Side chain choices in a minibinder against a YdhG-like domain-containing protein

The starting design is a helical minibinder of 84 residues that lays its fourth helix and the preceding loop against strands and loops of a YdhG-like domain-containing protein. All structures and binding changes here are computational predictions, not experimental observations.

Target sequence: MPGERQTTIKKRNPKSLRGKEGKGGDSPSELIDARIKELSDWRGETLARVRILIKQADPEVVEEVKWRKPSNPAGVPVWSHAGMICTGETYKNVVKMTFAKGASLKDPSSLFNSSLEGNTRCAIDFHEGDNIDEKALKALIRAAVALNTKE

Starting binder: QLTLEELEIAEEIKPELVKRFKKSKDPNLKVEKVIKSLSPESKKILLKFMKENGYEEDDDLSFFIKYMEEDLPYEIEEAKKKSQ

Folding the sequences together gives this model.
């Protein structure tokens, strides 16, 4: 029964995750931890709170760090499930959460307040002192995951 | 590092990328689908731009455009300061 061994080998292919994350430094989750700690103000607190809500809405979400460049060597936190869901960027006075397919999501609580002109992306700009509507945000994240999985 | 001239060329390519993205009606359109149809000079500049900014050809064009809309103007201004 030679086919049984081949299936087991394919299931063991987690090596790509281990090999990629362990060589260049910290894992994506550790990089996001470090970014939150580095932001020792309301932006770090906001990013940490948003991250918690994303994971609560979708426990299977994958964390990534993308688009590292000289002007932003820390890169951008990205959350994915069957494709990109959203990003979490921090600016001087704004924490911006951009939804990859935000224009295709129903937003009954009017959370989107930025990047409204596009056909695809929509964003939530959080400012210091803003409250996060946790129930509405989790619903929006679940809707984005459903859109990616078509379920 | 991109020069000021190279950054300004990237800015000039942006409207064509936006136009192609809107026509595609595909929110998952990848950068590689559009780059292949650009002129050789534009393709060369954008590939260099992507490498310098950590973008890969299989990234979503939507977010590549976001960068060009939100960050590239700042990089141009910083490059102008260095050319003084």
């Amino acid at each position: 029964m030679p086919g049984e061994r081949q299936t087991t080998i394919k299931k063991r292919n987690p090596k790509s995750l281990r090999g990629k994350e362990g060589k260049g430094g910290d894992s994506p989750s550790e990089l996001i931890d470090a970014r939150i700690k580095e932001l020792s103000d309301w932006r770090g607190e906001t990013l940490a709170r948003v991250r918690i809500l994303i994971k609560q809405a979708d426990p299977e979400v994958v964390e990534e760090v993308k688009w590292r460049k000289p002007s932003n060597p820390a890169g951008v936190p990205v959350w994915s499930h069957a494709g990109m869901i959203c990003t979490g960027e921090t600016y001087k006075n704004v924490v911006k959460m951009t939804f990859a397919k935000g224009a295709s999501l129903k937003d009954p609580s009017s959370l989107f307040n930025s990047s409204l002109e596009g056909n695809t992306r929509c964003a939530i700009d959080f400012h210091e002192g803003d409250n996060i509507d946790e129930k509405a945000l989790k619903a929006l994240i679940r809707a984005a995951v459903a859109l990616n999985t078509k379920e | 590092q991109l020069t000021l001239e190279e950054l300004e060329i990237a800015e000039e390519i942006k409207p064509e990328l936006v136009k192609r993205f809107k026509k595609s009606k595909d929110p998952n359109l990848k950068v590689e689908k559009v780059i292949k149809s650009l002129s050789p000079e534009s393709k060369k500049i954008l590939l260099k731009f992507m490498k310098e900014n950590g973008y890969e050809e299989d990234d979503d064009l939507s977010f590549f455009i976001k960068y060009m809309e939100e960050d590239l103007p700042y990089e141009i201004e910083e490059a102008k300061k260095k050319s003084q």

The binder's Phe63 sits among target Trp67, Met84, Thr87, Thr98, Ala100 and Arg121. Around it, binder Asp59, Lys66 and Asp71 form salt bridges with target Lys66, Glu89 and Lys69, respectively. Binder Tyr55 rests against target Trp67, and binder Ser62 hydrogen bonds to target Arg121. Every substitution is made in the binder, and each candidate is built on and compared with the current lead, meaning the best design so far.

The first candidate carries E70L in helix 4, and predicted affinity falls sharply. Glu70 lies near target Glu89, so removing its charge might seem a way to relieve repulsion. Yet the leucine version has no reliable placement on the target, a result the original contacts do not explain.

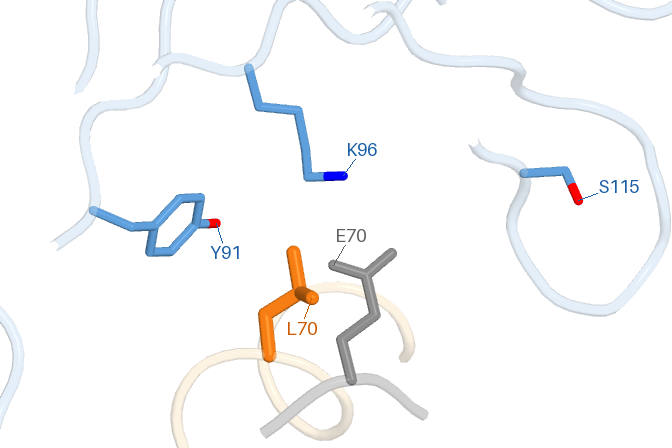
E70L with target Tyr91, Lys96 and Ser115; close-ups show the old side chain in gray, the new one in orange and target residues in blue. Each close-up shows one of several predicted models, with close polar atoms joined by dashes; the text goes by what most predictions agree on, which may be fewer bonds.

Q1G together with S62D is predicted to improve binding. Neither N-terminal residue makes a lasting target contact. In helix 4, Asp62 replaces serine's hydrogen bonds to target Arg121 with packing and a salt bridge. Charge pairing is the likely benefit, though this candidate alone cannot separate the substitutions. Both are carried forward.

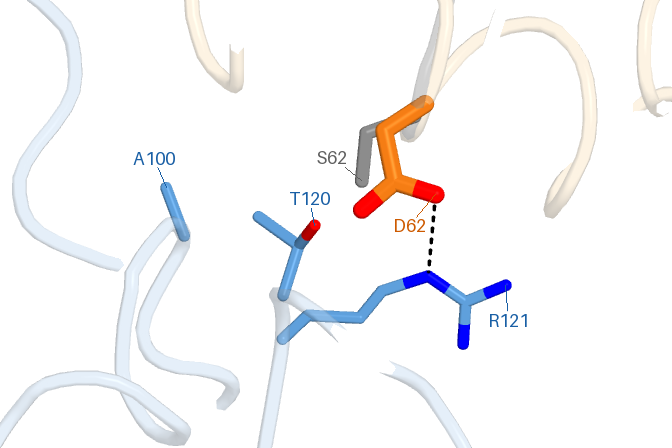
S62D beside target Ala100, Thr120 and Arg121.

Combining D62Y and K66M in helix 4 is predicted to be deleterious. The salt bridges to target Arg121 and Glu89 disappear, and the binder sits differently, with Tyr62 against target Thr98, Leu116, Asn119 and Arg121, and Met66 against target Lys96 and Leu116. The new packing apparently does not repay the lost charge pairs.

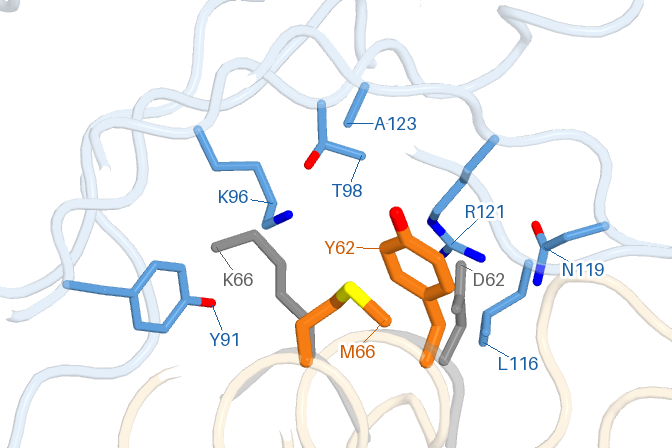
D62Y and K66M, with the old binder laid onto the new pose, near target Lys96, Thr98, Leu116, Asn119 and Arg121.

With D62S, the modelled interface deteriorates severely. Serine offers only a backbone hydrogen bond to target Arg121, and binder Asp59 stops packing against target Trp67. Because Gly1 is still present, this reversion isolates position 62 and points to aspartate as the source of the earlier gain.

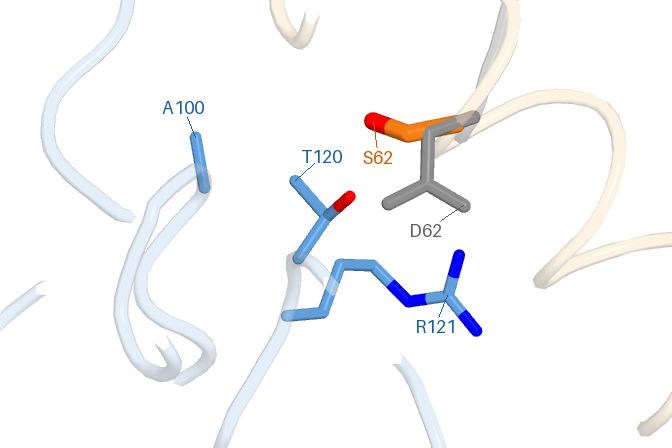
D62S with target Ala100, Thr120 and Arg121.

N53R, in helix 3, is predicted to impair binding. Both side chains lie against target Lys69, but arginine brings a positive charge toward that lysine, which may be unfavorable. The packing between binder Asp59 and target Trp67 is also lost.

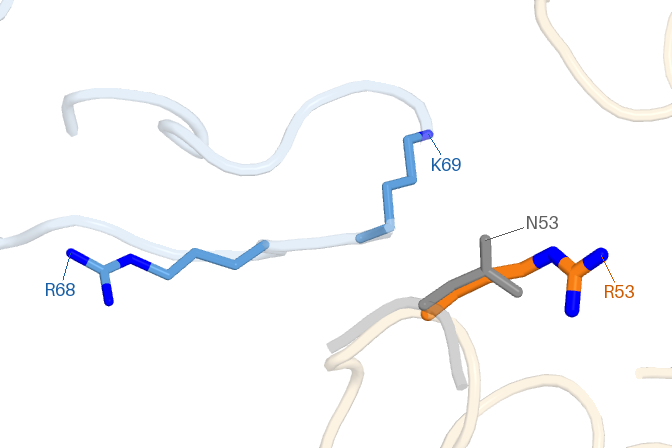
N53R next to target Arg68 and Lys69.

F63Y is predicted to be highly damaging. Tyrosine keeps this helix 4 position's contacts with target Trp67, Met84, Thr87, Thr98 and Ala100 and also touches Arg121. Elsewhere, binder Tyr67 gains target Val76, while binder Pro27 leaves target Lys101. These contacts hardly explain so large a loss; perhaps the added hydroxyl is buried without a hydrogen bond partner.

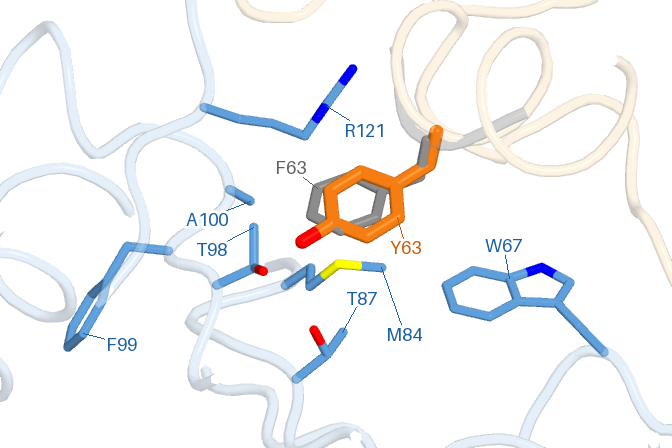
F63Y among target Trp67, Met84, Thr87, Thr98, Ala100 and Arg121.

When D59I is paired with E70R, predicted affinity falls steeply. No dependable bound arrangement emerges. Isoleucine cannot reproduce the loop aspartate's salt bridge to target Lys66 or its side chain hydrogen bonding, while arginine might have been expected to suit target Glu89. Position 70 has already proved sensitive alone, so either substitution could be responsible.

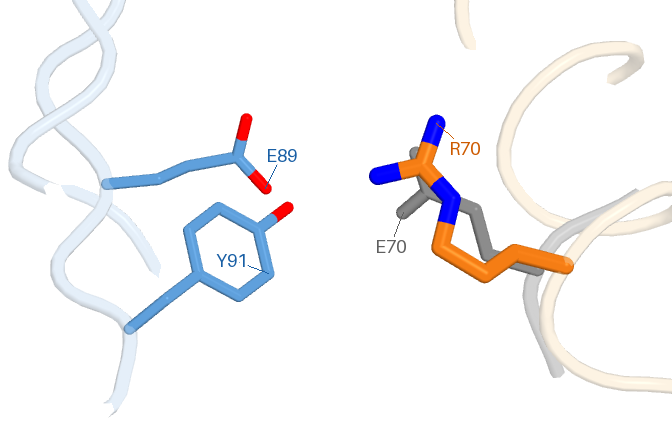
E70R near target Glu89 and Tyr91, with the variant laid onto the earlier design's pose.

G54S, in the loop before helix 4, is predicted to be beneficial. Glycine only grazes target Trp67 and Arg68, whereas serine packs against both, reaches target Arg18 and hydrogen bonds to the Arg68 backbone. Binder Glu70 is also no longer close to target Glu89. A small polar side chain seems to fill unused space here, and this candidate becomes the current lead.

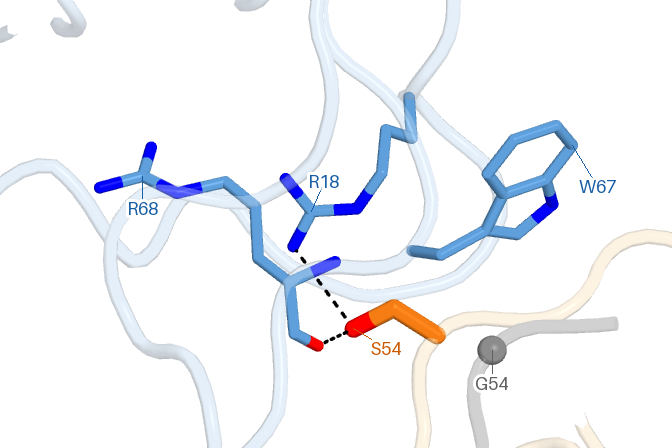
G54S with target Arg18, Trp67 and Arg68.

Next door in the same loop, Y55I makes predicted affinity fall. Tyrosine lies against target Trp67 and hydrogen bonds to target Lys69, while isoleucine scarcely reaches the tryptophan. The binder shifts: its Tyr67 trades a hydrogen bond to target Glu89 for one to Lys69, and its Asn53 and Asp59 lose packing contacts. The flat ring and its hydroxyl probably help hold the loop in place.

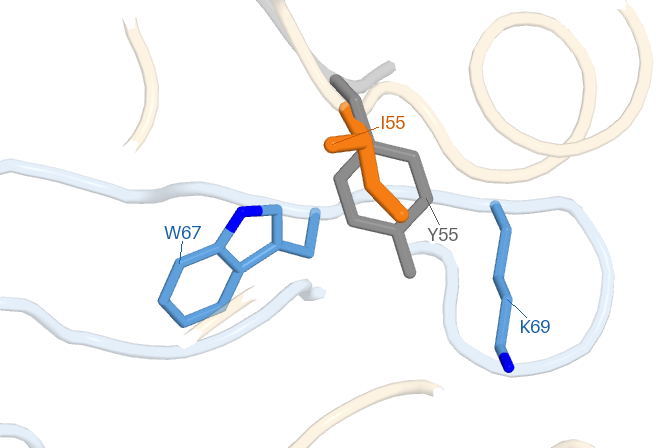
Y55I beside target Trp67 and Lys69.

Y55D is predicted to be strongly deleterious. Aspartate could in principle pair with target Lys69, but the binder no longer finds a convincing position. Taken with the isoleucine result, this suggests that neither charge nor hydrophobicity alone replaces an aromatic ring against target Trp67.

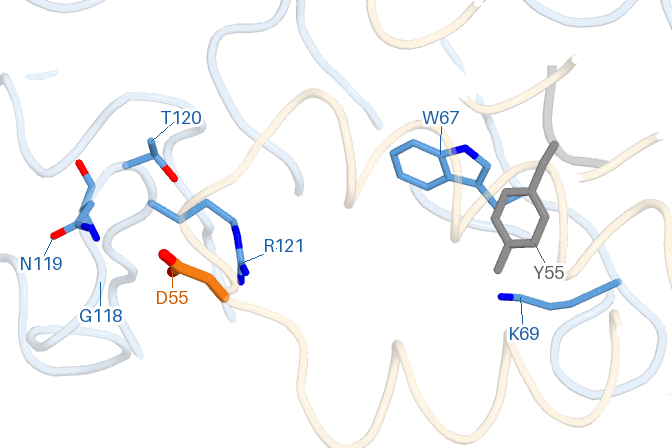
Y55D laid onto the earlier design's pose, with target Trp67, Lys69 and Gly118 through Arg121.

The modelled interface deteriorates greatly with D62S plus Y67H, both in helix 4. In the current lead, Asp62 pairs with target Arg121 and hydrogen bonds to target Thr120, while Tyr67 touches target Trp67 and Val76 and hydrogen bonds to target Glu89. The candidate cannot be placed with confidence, and the cost of histidine itself is unresolved.

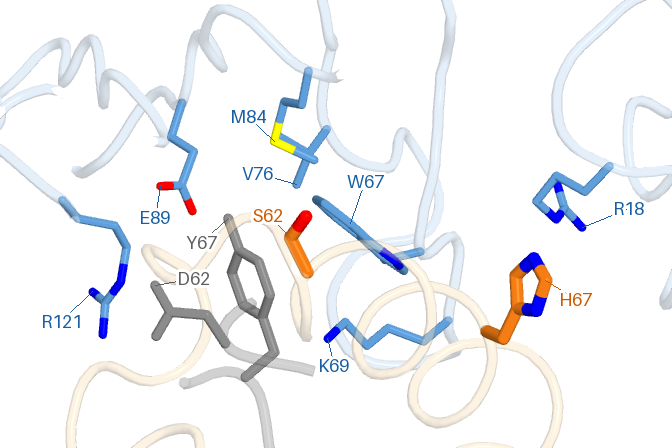
Y67H and D62S laid onto the earlier design's pose, with target Trp67, Val76, Glu89 and Arg121.

D71S, farther along helix 4, is predicted to impair binding severely. Asp71 lies against target Lys69 and forms a salt bridge with it; with serine, the binding mode becomes uncertain. That charge pair appears to be an anchor that a short, neutral side chain cannot supply.

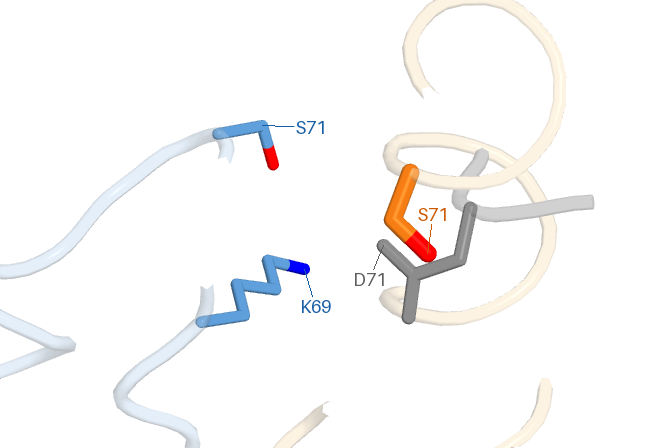
D71S near target Lys69 and Ser71.

D62S is tried alone again, now with Ser54 present, and predicted affinity falls a long way. The binder shifts, and the salt bridge to target Arg121 and hydrogen bond to target Thr120 give way to a backbone hydrogen bond to Arg121. The added loop contacts evidently do not make Asp62 dispensable.

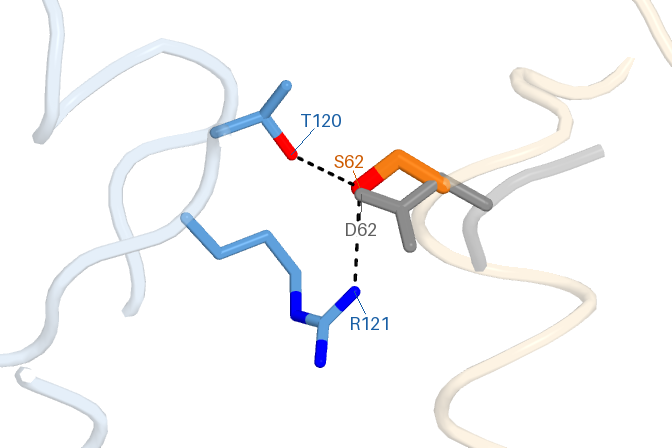
D62S beside target Thr120 and Arg121.

D62N is predicted to be very damaging. Asparagine has nearly the shape of aspartate and can still hydrogen bond, yet no well-defined complex results. Along with the serine and tyrosine candidates, this argues that the negative charge facing target Arg121 is what matters.

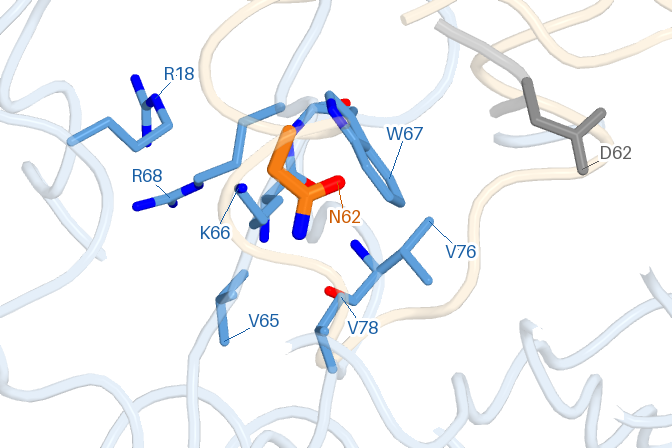
D62N laid onto the earlier design's pose, with target Arg18, Lys66, Trp67, Arg68 and Val76.

For K66E with E70K, the modelled interface deteriorates markedly. Binder residue 66 gives up its salt bridge to target Glu89 and pairs with target Arg121, while Lys70 hydrogen bonds to target Tyr91 and the binder shifts. Glu66 may compete with binder Asp62 for the arginine, although the two charge reversals cannot be judged separately.

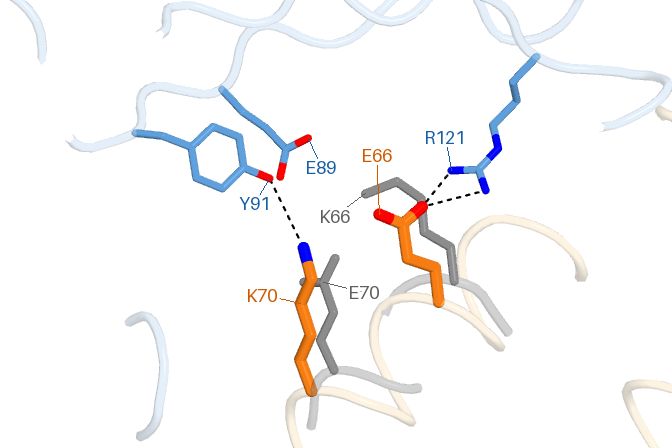
K66E and E70K with target Glu89, Tyr91 and Arg121.

With E75Y in helix 4, predicted affinity rises. Glutamate has no persistent target contact, but tyrosine packs against target Pro70 and Ser71 and hydrogen bonds to both the backbone and side chain of that serine. Aromatic rings often sit well on proline, and extending the interface onto this loop plausibly explains the gain, even with binder Glu70 back near target Glu89. This becomes the current lead.

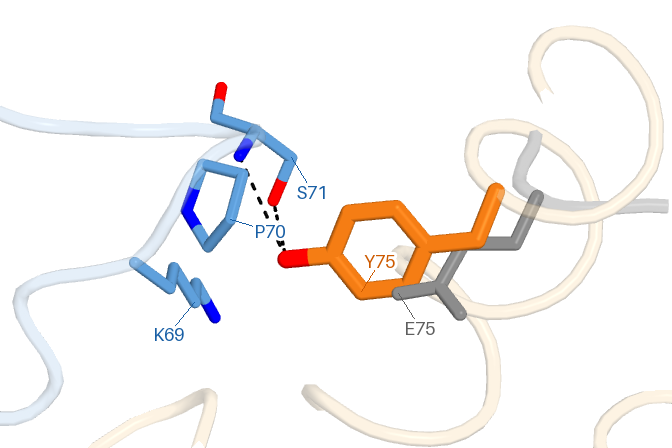
E75Y next to target Lys69, Pro70 and Ser71.

D59E combined with Y75N is predicted to be severely deleterious. Glu59 keeps the salt bridge to target Lys66 and hydrogen bond to target Trp67 but loses the packing on that tryptophan, and Asn75 makes no lasting contact. The binder shifts, and its Asn28, Asn53 and Ser54 also lose contacts. Both the longer acid and the missing ring may contribute.

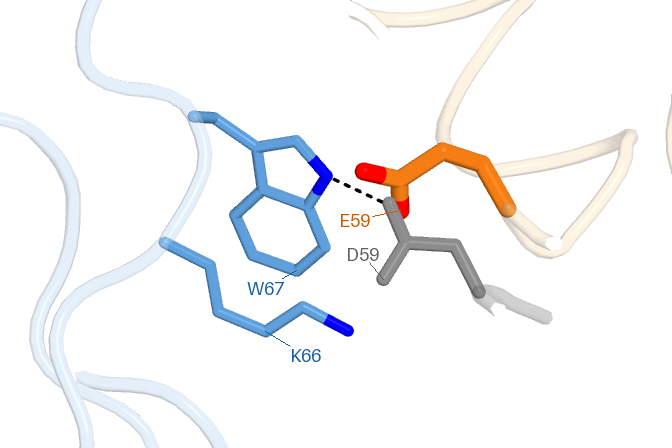
D59E with target Lys66 and Trp67.

D60E, in the loop before helix 4, is predicted to be neutral. The longer side chain settles against target Met84, which aspartate only brushes, and binder Pro27 gains contact with target Lys101. These additions bring no clear advantage, so the substitution is not kept.

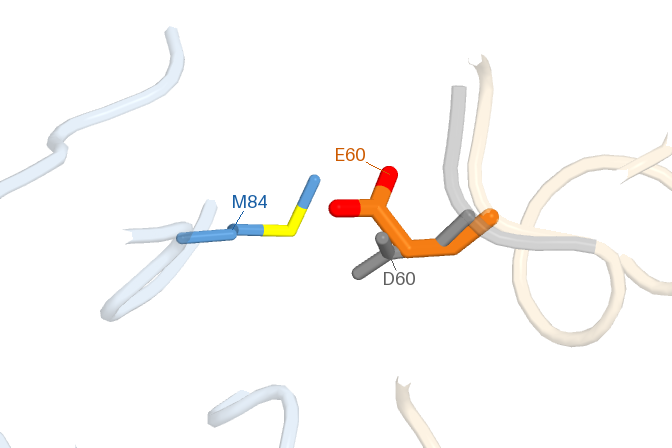
D60E beside target Met84.

The best design overall carries Q1G, S62D, G54S and E75Y. Its predicted binding is far better than that of the starting design, and its interface is modelled with confidence.

Final binder: GLTLEELEIAEEIKPELVKRFKKSKDPNLKVEKVIKSLSPESKKILLKFMKENSYEEDDDLDFFIKYMEEDLPYYIEEAKKKSQ

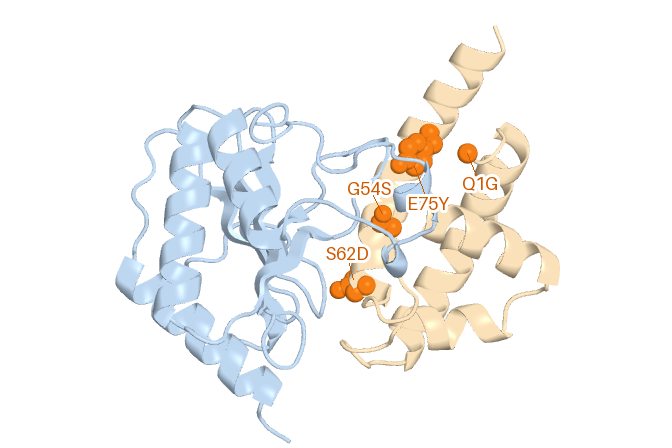
The whole final complex, with the target in pale blue, the binder in pale orange and side chains that differ from the start as orange spheres.

Against this target, the predictions favor an aromatic center surrounded by matched charges. Binder position 63 prefers phenylalanine on the patch around target Trp67, Met84 and Thr98, with binder Tyr55 and Tyr67 adding ring contacts to that tryptophan. Binder Asp62 facing target Arg121 and binder Asp71 facing target Lys69 have the clearest support among the charge pairs. Binder Asp59 and Lys66, opposite target Lys66 and Glu89, also look worth keeping, though they are only changed alongside other substitutions. At the edges, the models favor serine at binder position 54 for the target Arg68 backbone, and tyrosine at 75 for target Pro70 and Ser71.

In the binder, the predictions argue against neutralizing Asp62 or Asp71, adding a hydroxyl to Phe63, removing the ring at 55 or placing arginine at 53. They also favor leaving Glu70 alone: despite its apparent charge mismatch, every candidate that replaces it is predicted to bind much more weakly.